User: The target is a DUF2442 domain-containing protein from Methylomarinovum sp. IN45.

Target sequence: MNRIPRITAVEPCEDFRLKVIFTDGSVRLYDVRPLLELPAFRRLQDPDFFRQVRIEPGGYAVSWNDEADISEYELWRHGVPLSSREHAA

Starting nanobody, numbered sequentially: QVQLQESGGGLVQAGGSLRLSCAASGTISSIQNMGWYRQAPGKEREFVATIYGRRSTEYADSVKGRFTISRDNAKNTVYLQMNSLKPEDTAVYYCAVLGSILGPSVDDVDYWGQGTQVTVSS

The predicted pose of the binder on its target:
């Protein structure tokens, strides 16, 4: 059975992007900008708040507050692969 | 594989209420973006509501203020509370797992339930 890997690390980057590292060692860059128009994500337009992202217990999501969270499914499916495991920083 | 089973449909008079449930089962590690769609006879399936975070929701304009989506993550279950029902709400209601927070399009649905009939009489 193929399952989406869980999140092991998240780094807030420039231009409202998230660098996400998964349990299989893969790294994806996820663009949050399209979400900023949604009410739940509007506060992320404050860069200081955006940087406060954290991983939920178990690695199934990242979140900023009770309203703004993004699942590992979204980060995986719509994140752009950034590097192979051979080039992991 | 994910299986979705809807329940709670039925016949109700206009102005009445129903609560739909959708239980997710199978090889699920995490489902954070679930929603409801509906299809009336002879019409295309249309978006009704999503819950794409713990409390983050979105509704079709036609149901805003009347329908409420909620979830119980401990049971992998999503609910649709439907109040002030109208005959035009008559449809088969489908539970869905969406592949994107941004896309309520039927083309963005990764898994569909089998549907539950809701019939609202005048």
């Amino acid at each position: 059975m193929n399952r989406i890997p869980r999140i092991t690390a998240v780094e807030p980057c420039e231009d409202f992007r998230l660098k996400v590292i998964f349990t299989d060692g893969s790294v994806r860059l996820y663009d949050v900008r399209p979400l900023l128009e949604l009410p739940a994500f509007r506060r992320l337009q404050d860069p200081d708040f955006f940087r406060q992202v954290r991983i939920e217990p178990g690695g199934y999501a990242v979140s900023w507050n009770d309203e703004a969270d993004i699942s590992e499914y979204e980060l995986w499916r719509h994140g752009v692969p950034l590097s192979s495991r051979e080039h992991a920083a | 594989q994910v299986q979705l089973q809807e329940s709670g449909g039925g016949l109700v008079q206009a102005g009445g209420s129903l609560r739909l449930s959708c239980a997710a089962s199978g090889t699920i590690s995490s489902i954070q973006n679930m929603g409801w769609y509906r299809q009336a006879p002879g019409k295309e399936r249309e978006f009704v509501a999503t819950i794409y975070g713990r409390r983050s929701t979105e509704y079709a304009d036609s149901v805003k203020g009347r329908f409420t989506i909620s979830r119980d993550n401990a049971k992998n279950t999503v609910y649709l509370q439907m109040n002030s029902l109208k005959p035009e709400d008559t449809a088969v209601y489908y539970c869905a797992v969406l592949g994107s927070i941004l896309g309520p399009s039927v083309d963005d649905v990764d898994y569909w339930g089998q549907g539950t009939q809701v019939t609202v009489s005048s």

Advisor: All structures and binding outcomes here are computed predictions, not experimental measurements.

User: Does mutating the binder's serine 29 to aspartate tend to improve or spoil binding?

Advisor: It tends to improve predicted binding. The starting nanobody has no reliable placement, whereas Asp29 in CDR1 forms a salt bridge with target Arg3, which may help position it. This variant becomes the parent sequence.

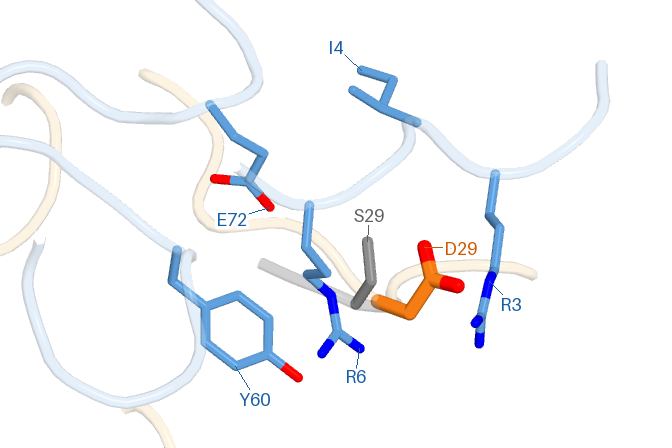
Serine 29 (gray) to aspartate (orange), with target residues including Arg3 and Ile4 in blue. Throughout, dashed lines are the polar contacts of just the one model drawn; some don't hold up in repeat predictions, and the text doesn't count them.

User: Could isoleucine 31 to tyrosine, asparagine 33 to proline and serine 56 to threonine cost the binder some grip?

Advisor: No, the predicted grip tightens, and all three carry forward. Pro33 trades a hydrogen bond to target Glu74 for packing against target Tyr73. Tyr31 still rests on target Tyr60 and Ser71, Thr56 keeps serine's contacts, and Asp29 switches its salt bridge to target Arg77. No single mutation can take the credit.

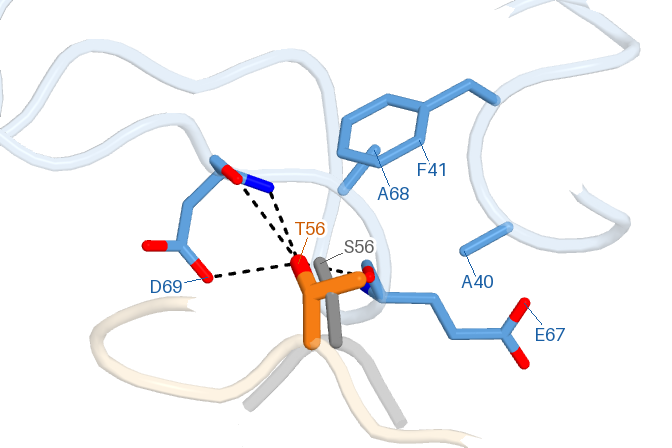
Serine 56 to threonine, with target Phe41, Glu67 and Asp69.

User: Up, down or flat: how does tyrosine 52 to histidine affect binding?

Advisor: Down, as modelled. This CDR2 residue leaves target Leu38 for Ile70, Ser71 and Glu74. Despite new hydrogen bonds to Ser71, the binder's neighbouring Arg54 and Arg55 each lose a contact, which may outweigh the gain.

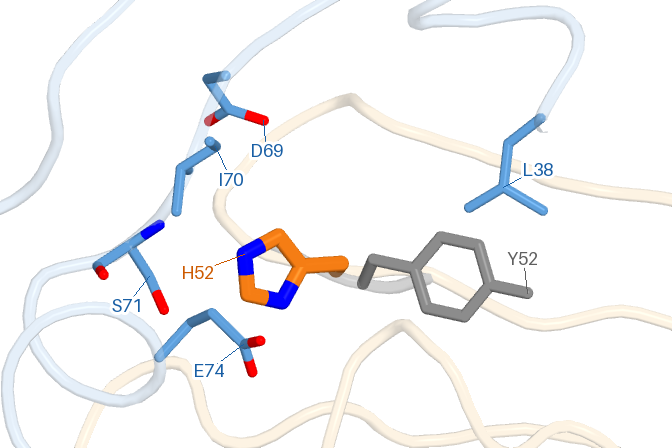
Tyrosine 52 to histidine, with target Leu38, Ser71 and Glu74.

User: Is tyrosine 31 to glutamate with arginine 55 to lysine an upgrade or a downgrade?

Advisor: A large predicted downgrade. Glu31 loses the ring's packing on target Tyr60 and sits against target Glu72, where like charges may repel. Lys55 keeps the salt bridge to target Glu56 but drops hydrogen bonds to target Asp66 and Asp69.

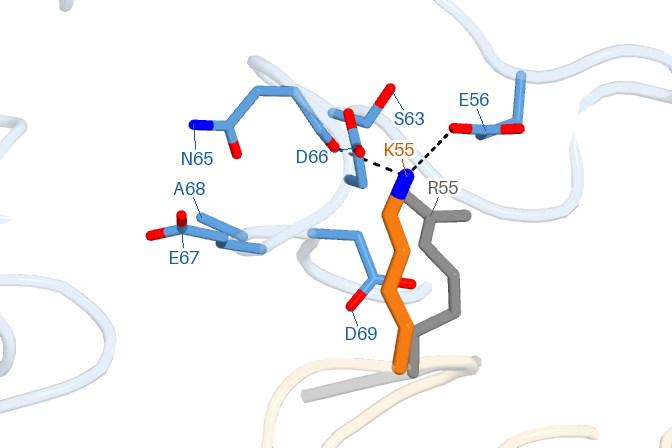
Arginine 55 to lysine, with target Glu56, Asp66 and Asp69.

User: Do isoleucine 28 to phenylalanine and tyrosine 52 to lysine improve or spoil binding?

Advisor: They greatly improve predicted binding and join the parent sequence. The contacts hardly explain why: Phe28 has no lasting partner, and Lys52 only grazes target Leu38, where tyrosine packed. Elsewhere, binder Ser30 gains packing on target Tyr73 and binder Tyr31 a backbone hydrogen bond to target Glu72, while Asp29 loses contacts.

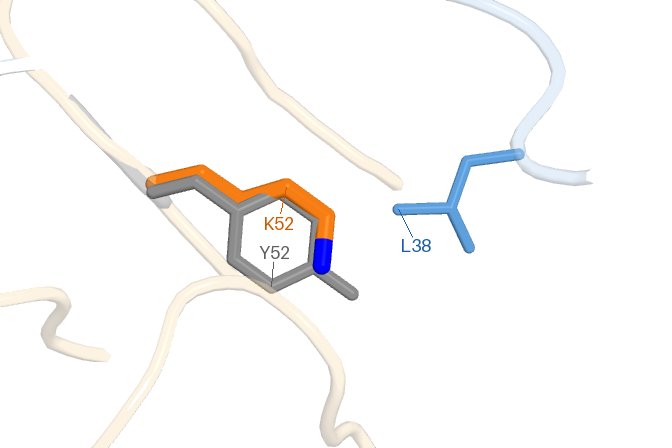
Tyrosine 52 to lysine, with target Leu38.

User: Could serine 30 to isoleucine, arginine 54 to tyrosine and arginine 55 to asparagine loosen the grip?

Advisor: Yes, the modelled grip loosens sharply. Both arginines formed salt bridges with target Glu56, which their neutral replacements cannot do, and Ile30 loses serine's contact with target Tyr73. Removing positive charge beside an acidic patch is a plausible cause.

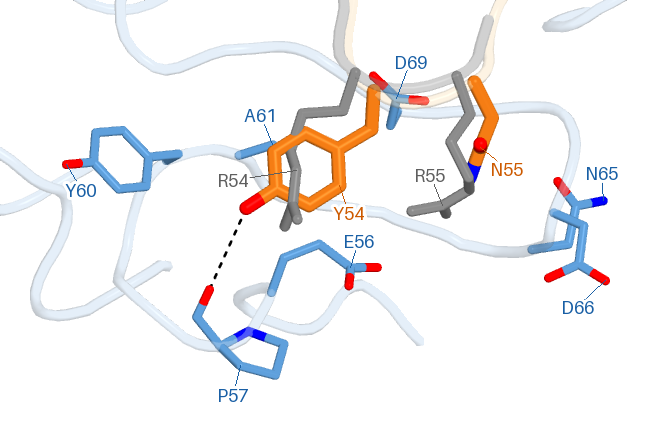
Arginine 54 to tyrosine and arginine 55 to asparagine, with target Glu56, Asp66 and Asp69.

User: Up, down or flat for threonine 56 to isoleucine?

Advisor: Far down, in the prediction. Ile56 packs against target Ala40 and Phe41 but loses threonine's hydrogen bonds to target Glu67 and Asp69, and CDR1 contacts slip too. Both side chains are branched, so the missing hydroxyl probably matters, perhaps along with the added bulk.

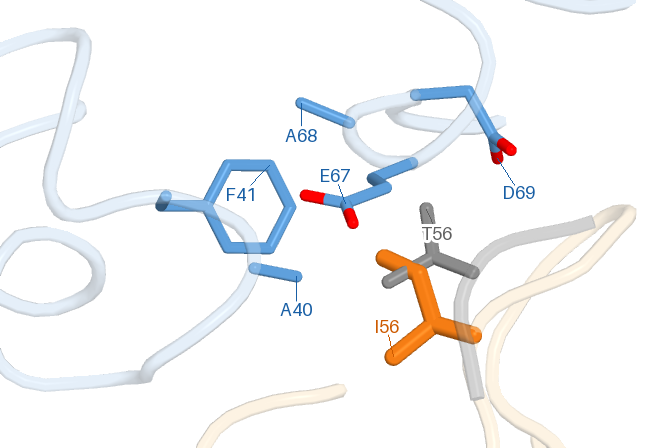
Threonine 56 to isoleucine, with target Ala40, Phe41, Glu67 and Asp69.

User: Is arginine 54 to lysine an upgrade or a downgrade?

Advisor: Neither; a predicted sideways move. Lysine no longer lies against target Tyr60 but preserves the contacts with target Glu56, Ala61 and Asp69, suggesting that either positive side chain serves. The parent sequence keeps arginine.

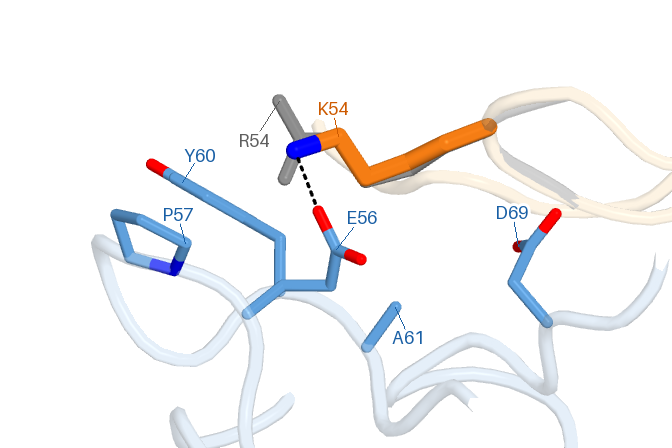
Arginine 54 to lysine, with target Glu56, Tyr60 and Ala61.

User: Do tyrosine 31 to isoleucine, proline 33 to arginine and valine 106 to alanine improve or spoil binding?

Advisor: They badly spoil predicted binding, leaving no dependable pose. In the parent sequence, Tyr31 and Pro33 lie against target Tyr60 and Tyr73 respectively, while Val106 has no regular partner. That makes the CDR1 mutations the likelier causes.

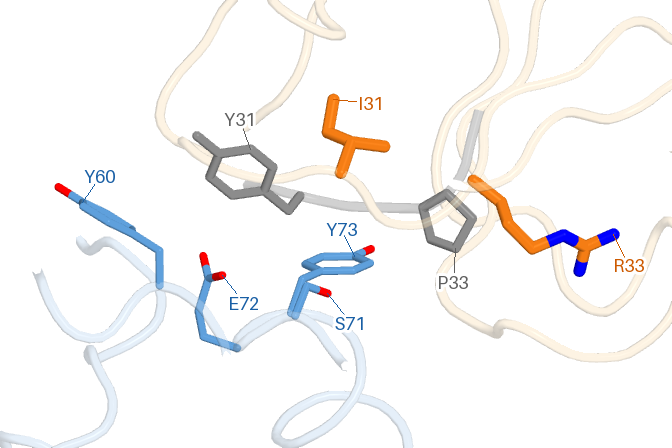
Tyrosine 31 to isoleucine and proline 33 to arginine, with target Tyr60 and Tyr73.

User: Could glutamine 32 to aspartate, glutamate 58 to aspartate and isoleucine 101 to leucine cost some grip?

Advisor: Yes, the computed grip loosens greatly. Asp32 hydrogen-bonds to target Ser71 instead of Tyr73. In CDR3, Leu101 loses packing on target Phe41 and a backbone hydrogen bond to target Glu74, so side-chain shape may matter there. Binder position 58 makes no consistent contact either way.

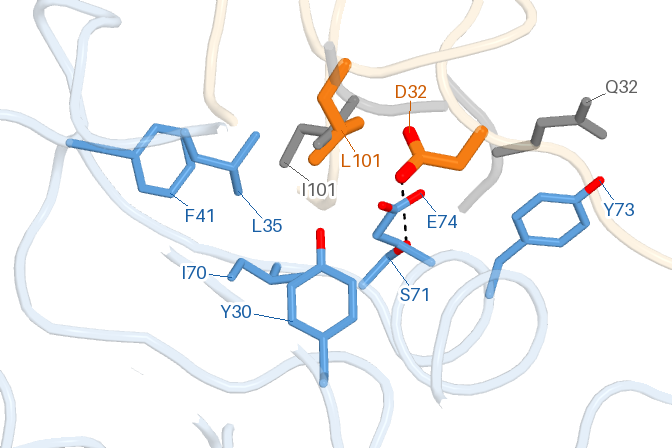
Isoleucine 101 to leucine and glutamine 32 to aspartate, with target Phe41, Tyr73 and Glu74.

User: Up, down or flat for aspartate 29 to tyrosine, tyrosine 31 to proline and arginine 55 to lysine?

Advisor: Far down, by prediction. Tyr29 gives up the salt bridge to target Arg3. Pro31, which lacks an amide hydrogen, loses the backbone hydrogen bonds to target Ser71 and Glu72. Lys55 still pairs with target Glu56, but binder Arg54 no longer does.

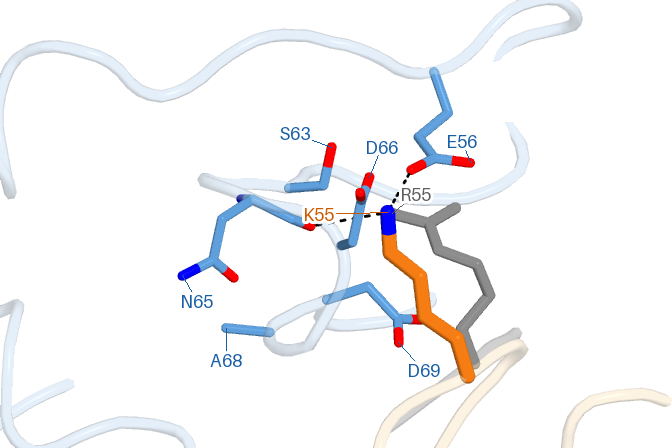
Arginine 55 to lysine, with target Glu56, Asn65 and Asp69.

User: Is glycine 99 to tyrosine with isoleucine 101 to lysine and aspartate 110 to asparagine an upgrade or a downgrade?

Advisor: A steep predicted downgrade, with no trustworthy placement. In the parent sequence, Gly99 hydrogen-bonds to target His78, Ile101 nestles against target Leu35 and Phe41, and Asp110 merely brushes target Tyr73. A charge at that hydrophobic spot, or bulk replacing glycine, could be responsible.

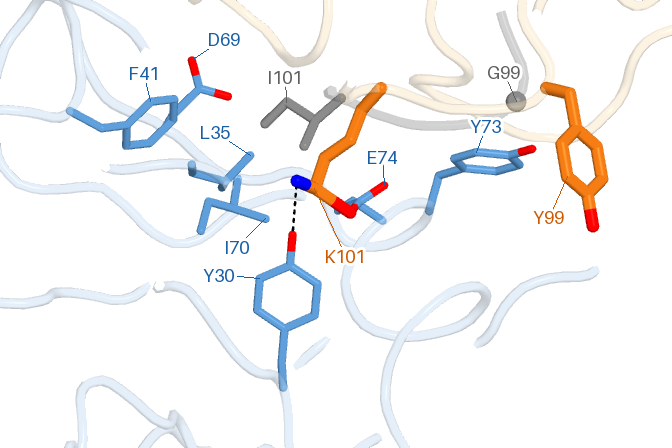
Isoleucine 101 to lysine and glycine 99 to tyrosine, with target Leu35, Phe41 and Glu74.

User: Do tyrosine 31 to tryptophan, lysine 52 to methionine and arginine 54 to alanine improve or spoil binding?

Advisor: They are expected to spoil it severely. Ala54 loses the salt bridge to target Glu56 and the packing on target Tyr60 and Ala61. Trp31 still covers Tyr60 but drops its backbone bond to target Glu72, and Met52 stays peripheral. Losing the long, charged side chain may contribute most.

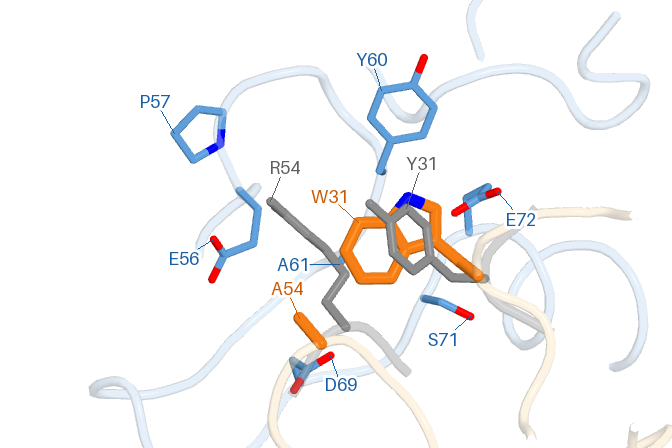
Tyrosine 31 to tryptophan and arginine 54 to alanine, with target Glu56, Tyr60 and Glu72.

User: Could threonine 27 to valine and glutamate 58 to aspartate weaken the grip?

Advisor: No, the predicted grip stays about the same, and the parent sequence is retained. Neither position steadily engages the target, before or after. This suggests that the earlier variant containing Asp58 suffers mainly from Asp32, Leu101 or both.

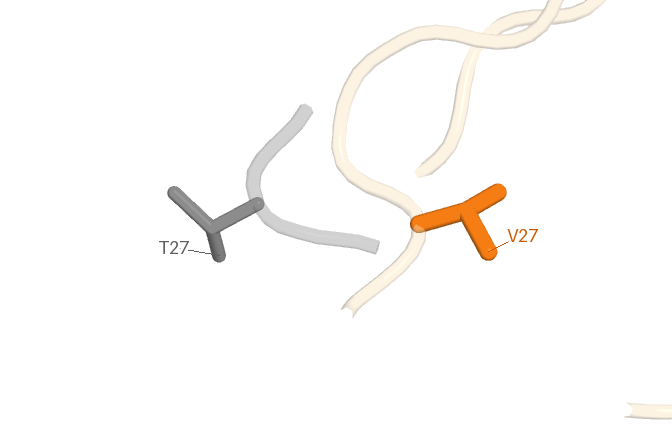
Threonine 27 to valine, with the old binder laid onto the new pose and no target residue close enough to draw.

User: Up, down or flat for arginine 54 to tyrosine with glycine 99 to tryptophan?

Advisor: Down, as computed. Tyr54 touches target Glu56 without forming a salt bridge. Trp99 keeps the backbone bond to target His78 and adds packing there, but binder Ser100 and Ile101 lose contacts, perhaps displaced by the large ring.

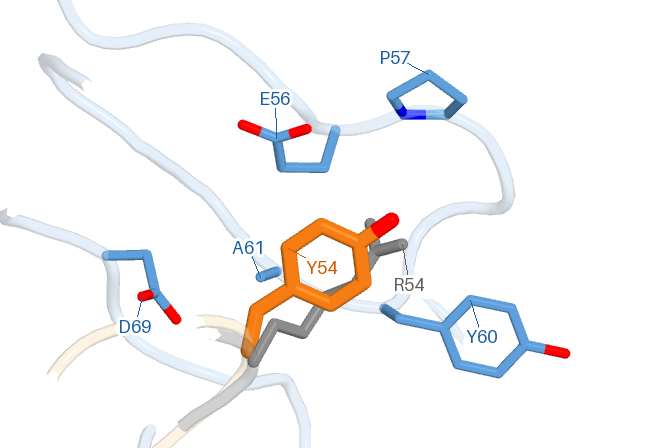
Arginine 54 to tyrosine, with target Glu56, Ala61 and Asp69.

User: Is glutamine 32 to tyrosine with glycine 99 to phenylalanine and serine 100 to leucine an upgrade or a downgrade?

Advisor: A major predicted downgrade, without a convincing pose. In the parent sequence, Gln32 hydrogen-bonds to target Tyr73, while Gly99 and Ser100 meet target His78. The larger replacements may crowd this helical surface.

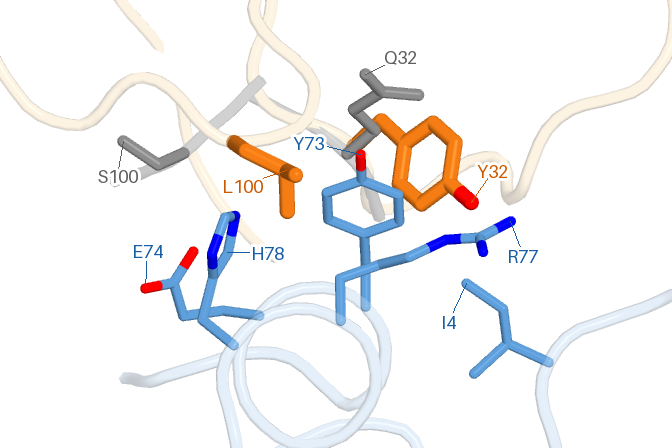
Serine 100 to leucine and glutamine 32 to tyrosine, laid onto the parent sequence's pose, with target Tyr73 and His78.

User: Which design comes out best overall?

Advisor: The one combining isoleucine 28 to phenylalanine, serine 29 to aspartate, isoleucine 31 to tyrosine, asparagine 33 to proline, tyrosine 52 to lysine and serine 56 to threonine. It is predicted to bind far better than the start, with a confidently modelled interface.

Final sequence: QVQLQESGGGLVQAGGSLRLSCAASGTFDSYQPMGWYRQAPGKEREFVATIKGRRTTEYADSVKGRFTISRDNAKNTVYLQMNSLKPEDTAVYYCAVLGSILGPSVDDVDYWGQGTQVTVSS

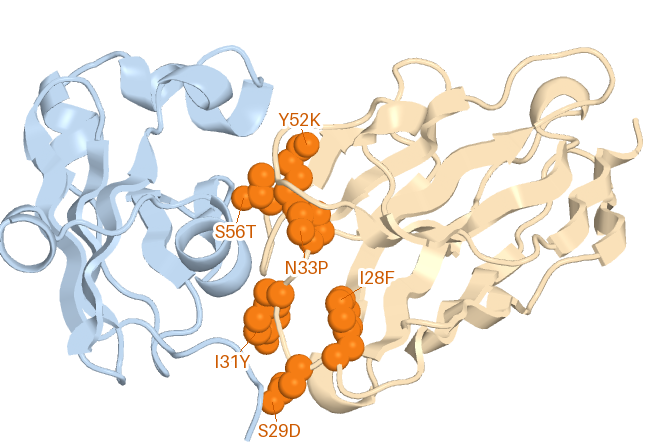
The final complex, with the target pale blue, the binder pale orange and the mutated side chains as orange spheres.

User: What does this target want from a binder?

Advisor: In CDR2, the predictions favor positive side chains at 54 and 55 facing target Glu56: arginine or lysine at 54, and arginine at 55, where lysine appears only alongside other mutations. Position 56 suits a small hydroxyl-bearing residue that hydrogen-bonds to target Glu67 and Asp69.

In CDR1, they favor Asp29 near target Arg3, Tyr31 against target Tyr60 with backbone bonds to target Ser71 and Glu72, and Ser30, Gln32 and Pro33 around target Tyr73. In CDR3, they favor small residues at 99 and 100 beside target His78, with hydrophobic Ile101 and Leu102 covering target Pro34, Leu35 and Phe41. Binder Phe28 and Lys52 help when introduced together, for unclear reasons.

The predictions disfavor isoleucine at 56 and histidine at 52. Less certainly, because these mutations come in combinations, they also argue against neutralizing 54 and 55, replacing Tyr31, enlarging 99 and 100, or putting a charge at 101.